# Side-chain replacements in a nanobody against a bacterial cyclic nucleotide-binding domain

The target, a bacterial cyclic nucleotide-binding domain-containing protein: MRNQDLFNQLEENRSFAAGQTIFQEGEPGDNLYIVMEGEVDILMGGGHILETVGAGGILGELALVDDKPRSATATARTDCVLAPVSRTHFLALVRLTPSFAIQVMRVMAERLRRTTNQLRD

The starting binder, a 124-residue nanobody: QVQLQESGGGLVQAGGSLRLSCAASEHTYSGLYTGWFRQAPGKEREFVAAILLVNGRTYYADSVKGRFTISRDNAKRTQYLQMSSLKPEDTAVYYCAAGDSFKFSSDESGYDYWGQGTQVTVSS

Structure prediction before any mutation:
């Protein structure tokens, strides 16, 4: 096995049909997902949609970052293709390209600002 | 602040091969995807190929599919474009580019960092 193959052995994409649950609030999780195709709904207590995430977006980053259970339920709104990023792959990607961490932090910042604005309303 | 540098361009006869390289500076390597564009004289710059960092997925323009292969050597922080079965219409300046978005793009606007370009000339 070549060294490039070891480094390029990223987890395979996962497909979800519309309506399928990707993960549930309270589950353990140590990966985030990048949405490659489709849309995913993020649901909080009582089934309220907090956010809909499309291609280029990420989800599940909190459990990867803070080692706590999933903070919300993710459900495919459409047929989806997601790229999983485990903690191990996350660290490898950050080592290779630090801007990966910046992009994840930008998503977190945007979500924080959205939540803060909702509290003002 | 990211500096990309292409190499490997030159003159080659039709049917020949070249390998282009793109390297980032030793202290910076940015890009959630990296790729190649090319520009022939008097034409707009067009997408050639890209490779995603997160899963290694590759994308090719129809005009080069089956003839060109993009790859990465992460240890060397270098990406390559292997060009085979070259045709005179492949003559262009080839640019390495990188983007910081999670969403792949075949459009120039999706790329944040660019090299200076390397000339590829394919003679008949």
């Amino acid at each position: 096995m070549r060294n490039q193959d070891l480094f390029n052995q990223l987890e395979e994409n996962r497909s979800f049909a519309a309506g399928q649950t990707i993960f549930q609030e309270g589950e353990p999780g140590d990966n985030l997902y990048i949405v490659m195709e489709g849309e995913v709904d993020i649901l909080m207590g009582g089934g309220h949609i907090l956010e809909t995430v499309g291609a280029g977006g990420i989800l599940g980053e909190l459990a990867l970052v803070d080692d706590k259970p999933r903070s919300a339920t993710a459900t495919a709104r459409t047929d989806c293709v997601l790229a999983p990023v485990s903690r191990t792959h996350f660290l490898a990607l950050v080592r290779l390209t630090p801007s990966f961490a910046i992009q994840v932090m930008r998503v977190m910042a945007e979500r924080l600002r959205r939540t803060t604005n909702q509290l003002r309303d | 602040q990211v500096q990309l540098q292409e190499s490997g361009g030159g003159l080659v006869q039709a049917g020949g091969s070249l390998r282009l390289s793109c390297a980032a500076s030793e202290h910076t390597y940015s890009g959630l995807y990296t790729g190649w564009f090319r520009q022939a004289p008097g034409k707009e710059r067009e997408f050639v190929a890209a490779i995603l960092l997160v899963n290694g997925r590759t994308y090719y323009a129809d005009s080069v599919k089956g003839r060109f292969t993009i790859s990465r050597d992460n240890a060397k922080r270098t990406q390559y474009l292997q060009m085979s079965s070259l045709k005179p219409e492949d003559t262009a300046v080839y640019y390495c580019a990188a983007g910081d978005s999670f969403k792949f793009s075949s459009d120039e606007s999706g790329y944040d960092y660019w090299g200076q370009g390397t000339q590829v000339t394919v003679s008949s």

The site spanned helices and strands of the target, with hydrophobic Ile34, Ile58, Leu93, Leu96 and Phe100 alongside polar Asn13, Thr97, Ser99 and Gln103. All three binding loops of the starting nanobody reached it. CDR1 lay against the target's Thr97, Phe100 and Gln103, CDR2 covered Ile34, Leu93 and Leu96, and CDR3 bridged strand and helix. The binder's framework joined in through residues including Asn74 and Arg77.

All structures and binding outcomes here were computed, and none was checked by experiment. Each candidate was made from the best design so far, called the parent, and compared with it. Numbering runs sequentially along each chain and follows no antibody scheme.

1. Once tyrosine was put in place of Leu52 in CDR2, the predicted interaction with the target was strengthened. Leucine had only grazed the target's Met36, whereas tyrosine settled against it. Aromatic rings pair well with methionine, which may have outweighed the loss of the binder's Leu32 and Asp100 contacts with target Gln103. This candidate became the parent.

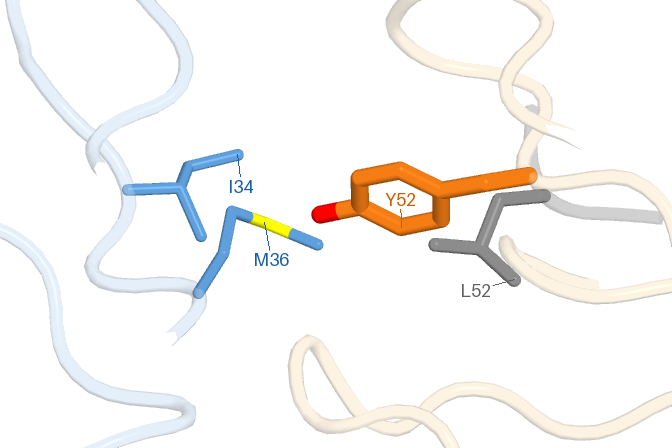
Tyrosine (orange) in place of binder Leu52 (gray), with target Ile34 and Met36 (blue). Throughout, dashed lines are the polar contacts of just the one model drawn; the text counts only contacts that most of the models share.

2. With glycine in place of Tyr33 in CDR1, the modelled complex seemed more loosely bound, and the parent stayed. Tyrosine had made only faint contact with target Met36, and glycine made no steady contact at all. The hydrogen bond from binder Asp100 to target Ser99 also disappeared. Perhaps the ring had helped hold the neighbouring loops in shape.

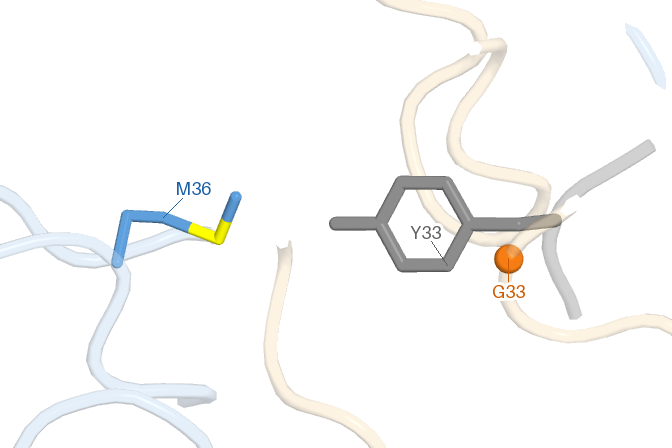
Glycine in place of binder Tyr33, with target Met36.

3. The candidate with serine in place of Leu32 in CDR1 bound worse than the parent, according to the prediction, and was dropped. Leucine had rested against target Phe100, while serine hydrogen-bonded to target Gln103 instead. The new bond apparently did not repay the lost hydrophobic packing, and binder Asn74 and Asp100 also lost their respective contacts with target Leu96 and Ser99.

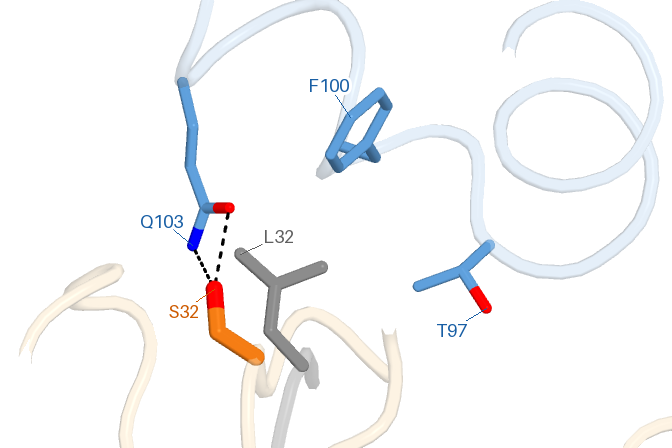
Serine in place of binder Leu32, with target Thr97, Phe100 and Gln103.

4. With tyrosine in place of Lys103 in CDR3, the binder's predicted affinity moved downward, so lysine remained. Lysine had lain against target Ala55, but the candidate could not be placed reliably on the target. A rigid ring may fit there less easily than a flexible chain, though there were no dependable new contacts to test that idea.

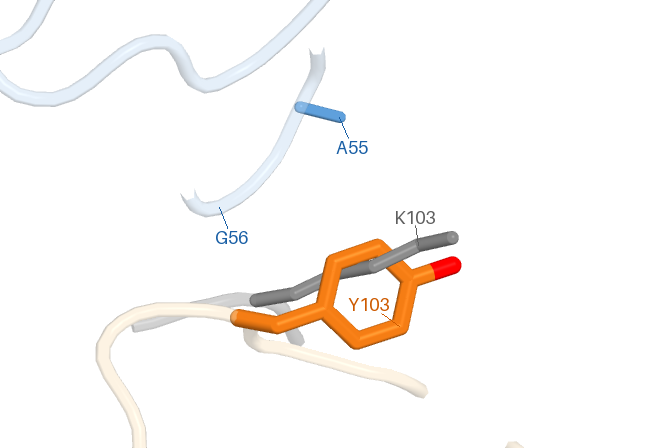
Tyrosine in place of binder Lys103, with target Ala55 and Gly56.

5. Once phenylalanine stood in place of Gly31 in CDR1, the computed interaction was undermined, and the parent was kept. Glycine had brushed target Thr97 and Ser99, and the much larger ring merely brushed Ser99. Binder Ser30 gained contacts, but binder Val54 traded target Leu93 for Phe100, and binder Asp100 lost its bond to Ser99. The bulk seemed to disturb the interface without finding a seat of its own.

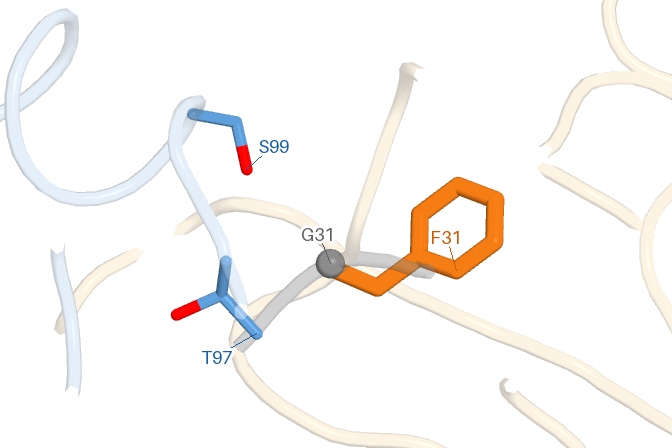
Phenylalanine in place of binder Gly31, with target Thr97 and Ser99.

6. With arginine in place of Asp100 and tyrosine in place of Phe102, both in CDR3, the modelled complex seemed far more loosely bound. In the parent, aspartate had hydrogen-bonded to target Ser99, and phenylalanine had nestled among target Ile34, Gly56, Ile58, Phe100 and Gln103. The candidate had no trustworthy binding geometry and was discarded. The charge reversal, the added hydroxyl or both could have been responsible.

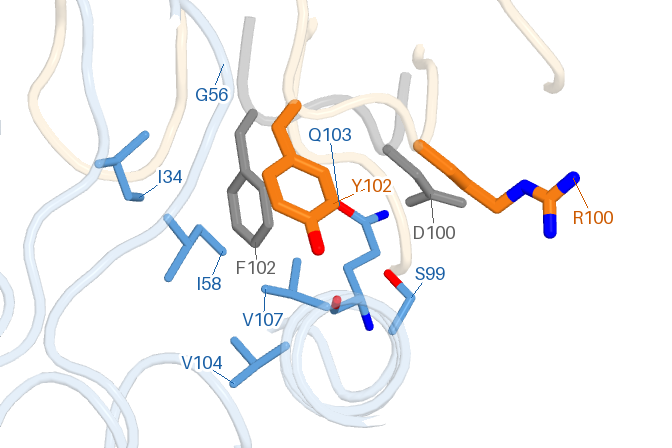
Arginine and tyrosine in place of binder Asp100 and Phe102, with target residues including Ile34, Ile58, Ser99 and Gln103.

7. The candidate carrying only glutamine in place of Phe102 was predicted to bind far worse than the parent, and was set aside. The ring that had spanned the target's strands and helix was gone, and no clear bound arrangement emerged. A flexible side chain ending in a polar amide was probably a poor match for this largely hydrophobic patch.

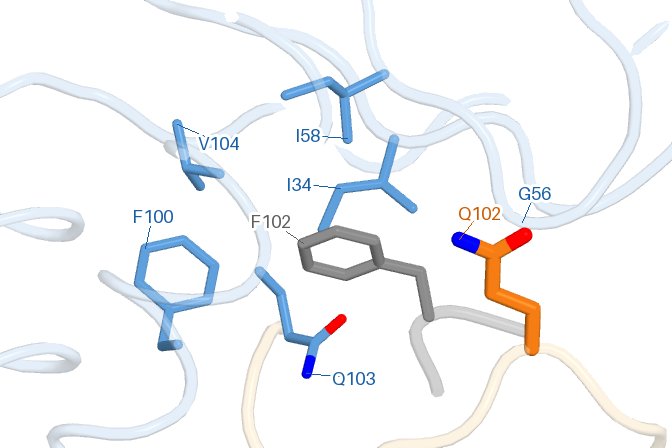
Glutamine in place of binder Phe102, laid onto the parent's pose, with target Ile34, Gly56, Ile58, Phe100, Gln103 and Val104.

8. With methionine in place of Lys103 in CDR3, the expected affinity hardly moved, and the parent stayed. Methionine kept lysine's contact with target Ala55 and added Met36 and Gly56. The binder also shifted, and among other changes its Asn55 lost a hydrogen bond to target Asn13. Gains and losses may have cancelled, and a positive charge did not appear essential here.

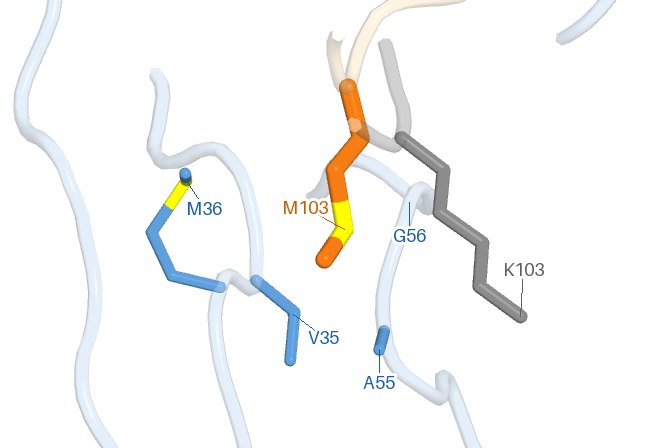
Methionine in place of binder Lys103, with target Val35, Met36, Ala55 and Gly56.

9. Once glutamine was put in place of Asn55 in CDR2, the predicted interaction weakened, so asparagine was retained. The shorter amide had hydrogen-bonded to target Asn13, while the longer one leaned on target Ala83. A backbone hydrogen bond from binder Val54 to target His89 went too, as did the bond from binder Asp100 to target Ser99. One extra methylene may have carried the amide past its partner.

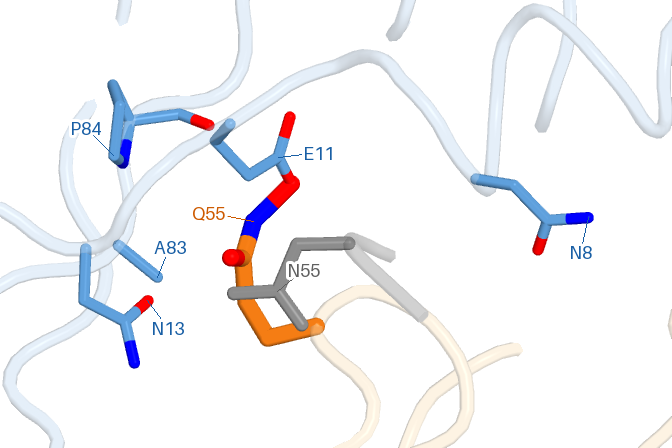
Glutamine in place of binder Asn55, with target residues including Asn13 and Ala83.

10. With glutamate in place of Asp100 and threonine in place of Phe102, the modelled complex seemed more tightly bound. Binder position 100 exchanged its hydrogen bond to target Ser99 for a backbone bond to target Gln103. Threonine gave up the ring's contacts with target Ile34 and Ile58, but still met Gly56, Phe100 and Gln103 and added a hydrogen bond to the Gly56 backbone. Its mix of hydroxyl and methyl groups may have suited that spot, although neither replacement could be credited alone. Both passed into the new parent.

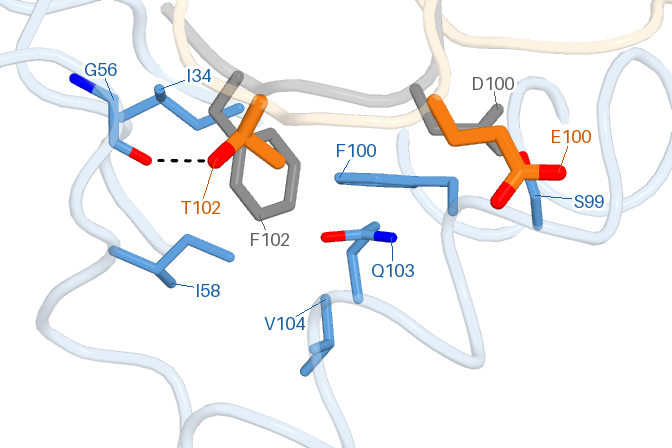
Glutamate and threonine in place of binder Asp100 and Phe102, with target residues including Gly56, Ser99, Phe100 and Gln103.

11. According to the prediction, the candidate with alanine in place of Ser30 in CDR1 bound better than the parent, and it took over that role. Both residues only skimmed target Thr97 and Ser99. Elsewhere, binder Thr102 reached target Ile58, and binder Asn55 lost a contact with target Ala83. The local contacts did not explain the gain.

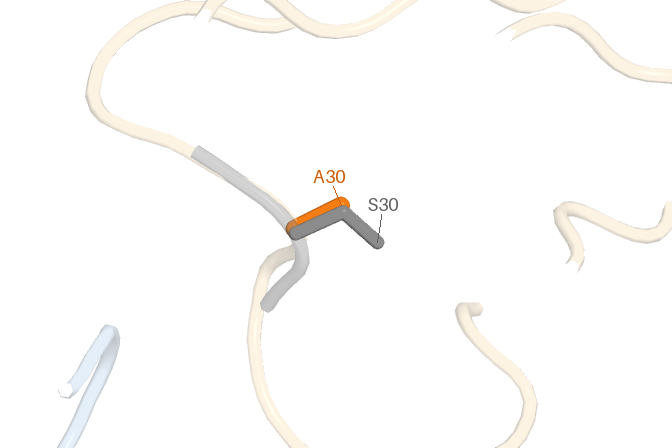
Alanine in place of binder Ser30, with no target residue close enough to be drawn.

12. With arginine in place of Tyr52 in CDR2, the computed affinity moved sharply downward, and tyrosine stayed. Arginine still lay against target Met36, now joined by binder Arg57. However, binder Arg77 lost its hydrogen bond to the backbone of target Arg95, and binder Lys103 left target Ala55. A charged group probably suited the methionine less well than either leucine or tyrosine had.

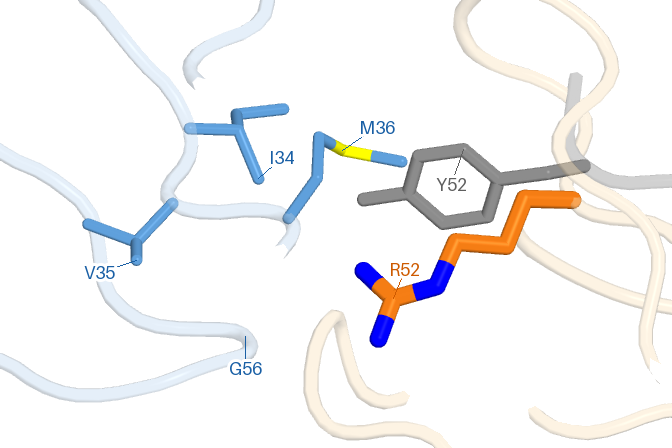
Arginine in place of binder Tyr52, with target Ile34, Val35, Met36 and Gly56.

13. Once CDR3 carried asparagine in place of Thr102 and tyrosine in place of Lys103, the predicted interaction was badly undermined, and neither was kept. Asparagine held on to target Gly56 and hydrogen-bonded to Gln103, but lost threonine's packing against target Ile34, Ile58, Phe100 and Gln103. Tyrosine touched target Gly56 but no longer Ala55. Lost packing was a plausible cause, though the blame could not be divided, and tyrosine alone had already hurt an earlier parent.

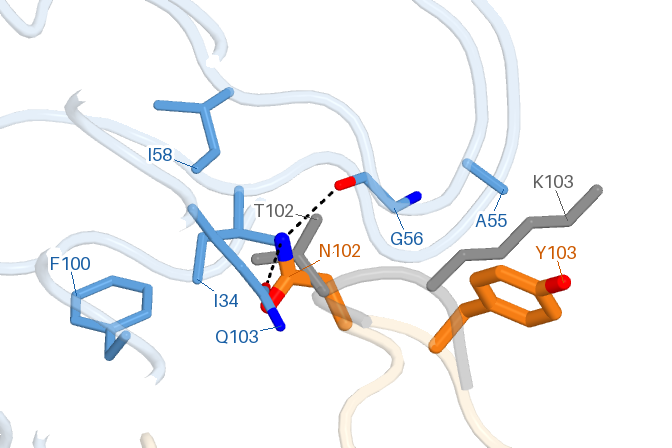
Asparagine and tyrosine in place of binder Thr102 and Lys103, with target Ile34, Ala55, Gly56, Ile58, Phe100 and Gln103.

14. With valine in place of Ala30 in CDR1, the modelled complex seemed about as tightly bound, so alanine remained. Alanine had grazed target Thr97 and Ser99, and valine grazed only Thr97. Binder Arg72 picked up target Phe7, while binder Thr102 lost target Ile58 and Phe100. The larger side chain apparently found no useful surface to cover.

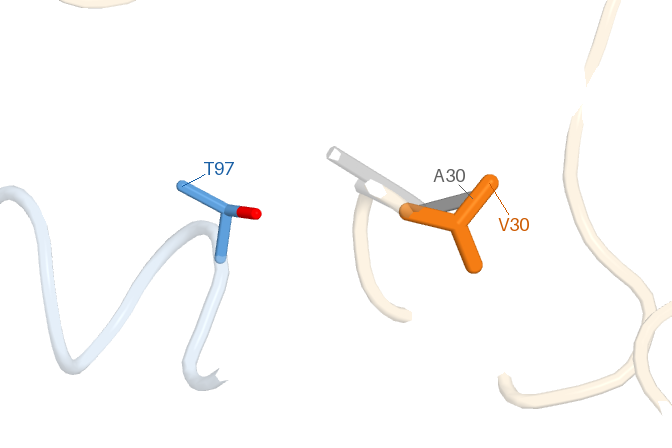
Valine in place of binder Ala30, with target Thr97.

15. The candidate with isoleucine in place of Leu32 in CDR1 was predicted to bind better, and became the parent. Both side chains pressed against target Phe100, and binder Thr102 actually lost its contact with target Ile58, so the contacts offered no clear explanation. Isoleucine branches closer to the backbone, which may have refined the fit or steadied the loop.

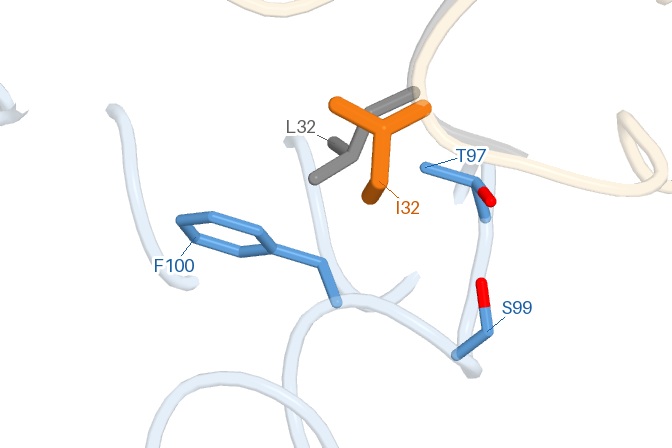
Isoleucine in place of binder Leu32, with target Thr97, Ser99 and Phe100.

16. With leucine in place of Tyr29 in CDR1, the expected affinity moved downward, and the parent stood. Tyrosine had both rested on target Leu96 and shared a backbone-to-backbone hydrogen bond with it. Leucine kept only the packing, although binder Thr102 gained a contact with target Ile34. The ring may have positioned the loop for that backbone bond.

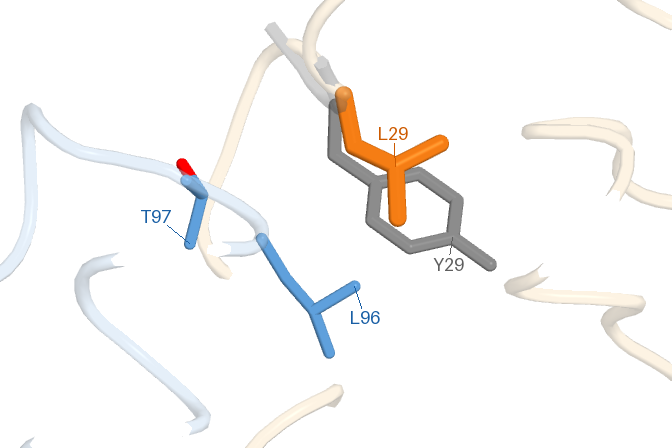
Leucine in place of binder Tyr29, with target Leu96 and Thr97.

The best design overall was candidate 15: QVQLQESGGGLVQAGGSLRLSCAASEHTYAGIYTGWFRQAPGKEREFVAAIYLVNGRTYYADSVKGRFTISRDNAKRTQYLQMSSLKPEDTAVYYCAAGESTKFSSDESGYDYWGQGTQVTVSS

It differed from the starting nanobody at Ala30, Ile32, Tyr52, Glu100 and Thr102. Its interface was modelled with confidence, and it was predicted to bind far better than the start.

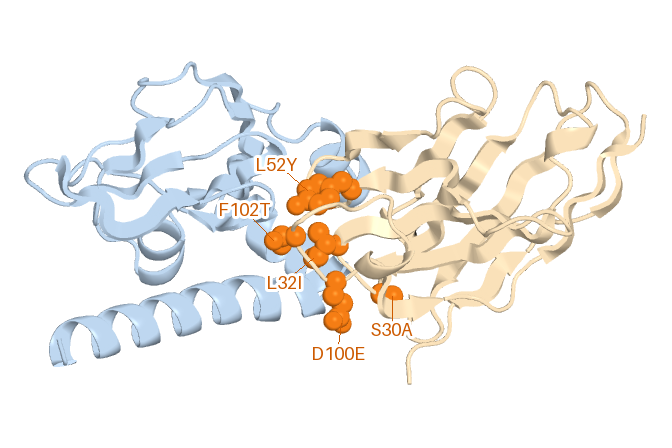
The whole final complex, with the target in pale blue, the binder in pale orange and the side chains that differ from the start as orange spheres.

For this target, the predictions favored hydrophobic packing combined with well-placed hydrogen bonds. On the binder, that meant tyrosine at 52 against target Met36, a branched hydrophobic residue at 32, preferably isoleucine, against target Phe100, and tyrosine at 29 beside target Leu96. They also favored asparagine at 55 to meet target Asn13, glycine at 31, and alanine or valine at 30. In CDR3 they preferred Glu100 and Thr102 as a pair, with threonine bonding to the backbone of target Gly56, followed by a flexible lysine or methionine at 103. Binder Val54, Asn74 and Arg77 also carried the final interface, as did a salt bridge from binder Arg57 to target Glu37, but these positions were never varied.

The predictions argued against giving the binder aromatic bulk at 31 or 103, serine at 32, glycine at 33, leucine at 29, arginine at 52, or glutamine at 55 or 102. They also strongly disfavored pairing its Arg100 with Tyr102, or Asn102 with Tyr103.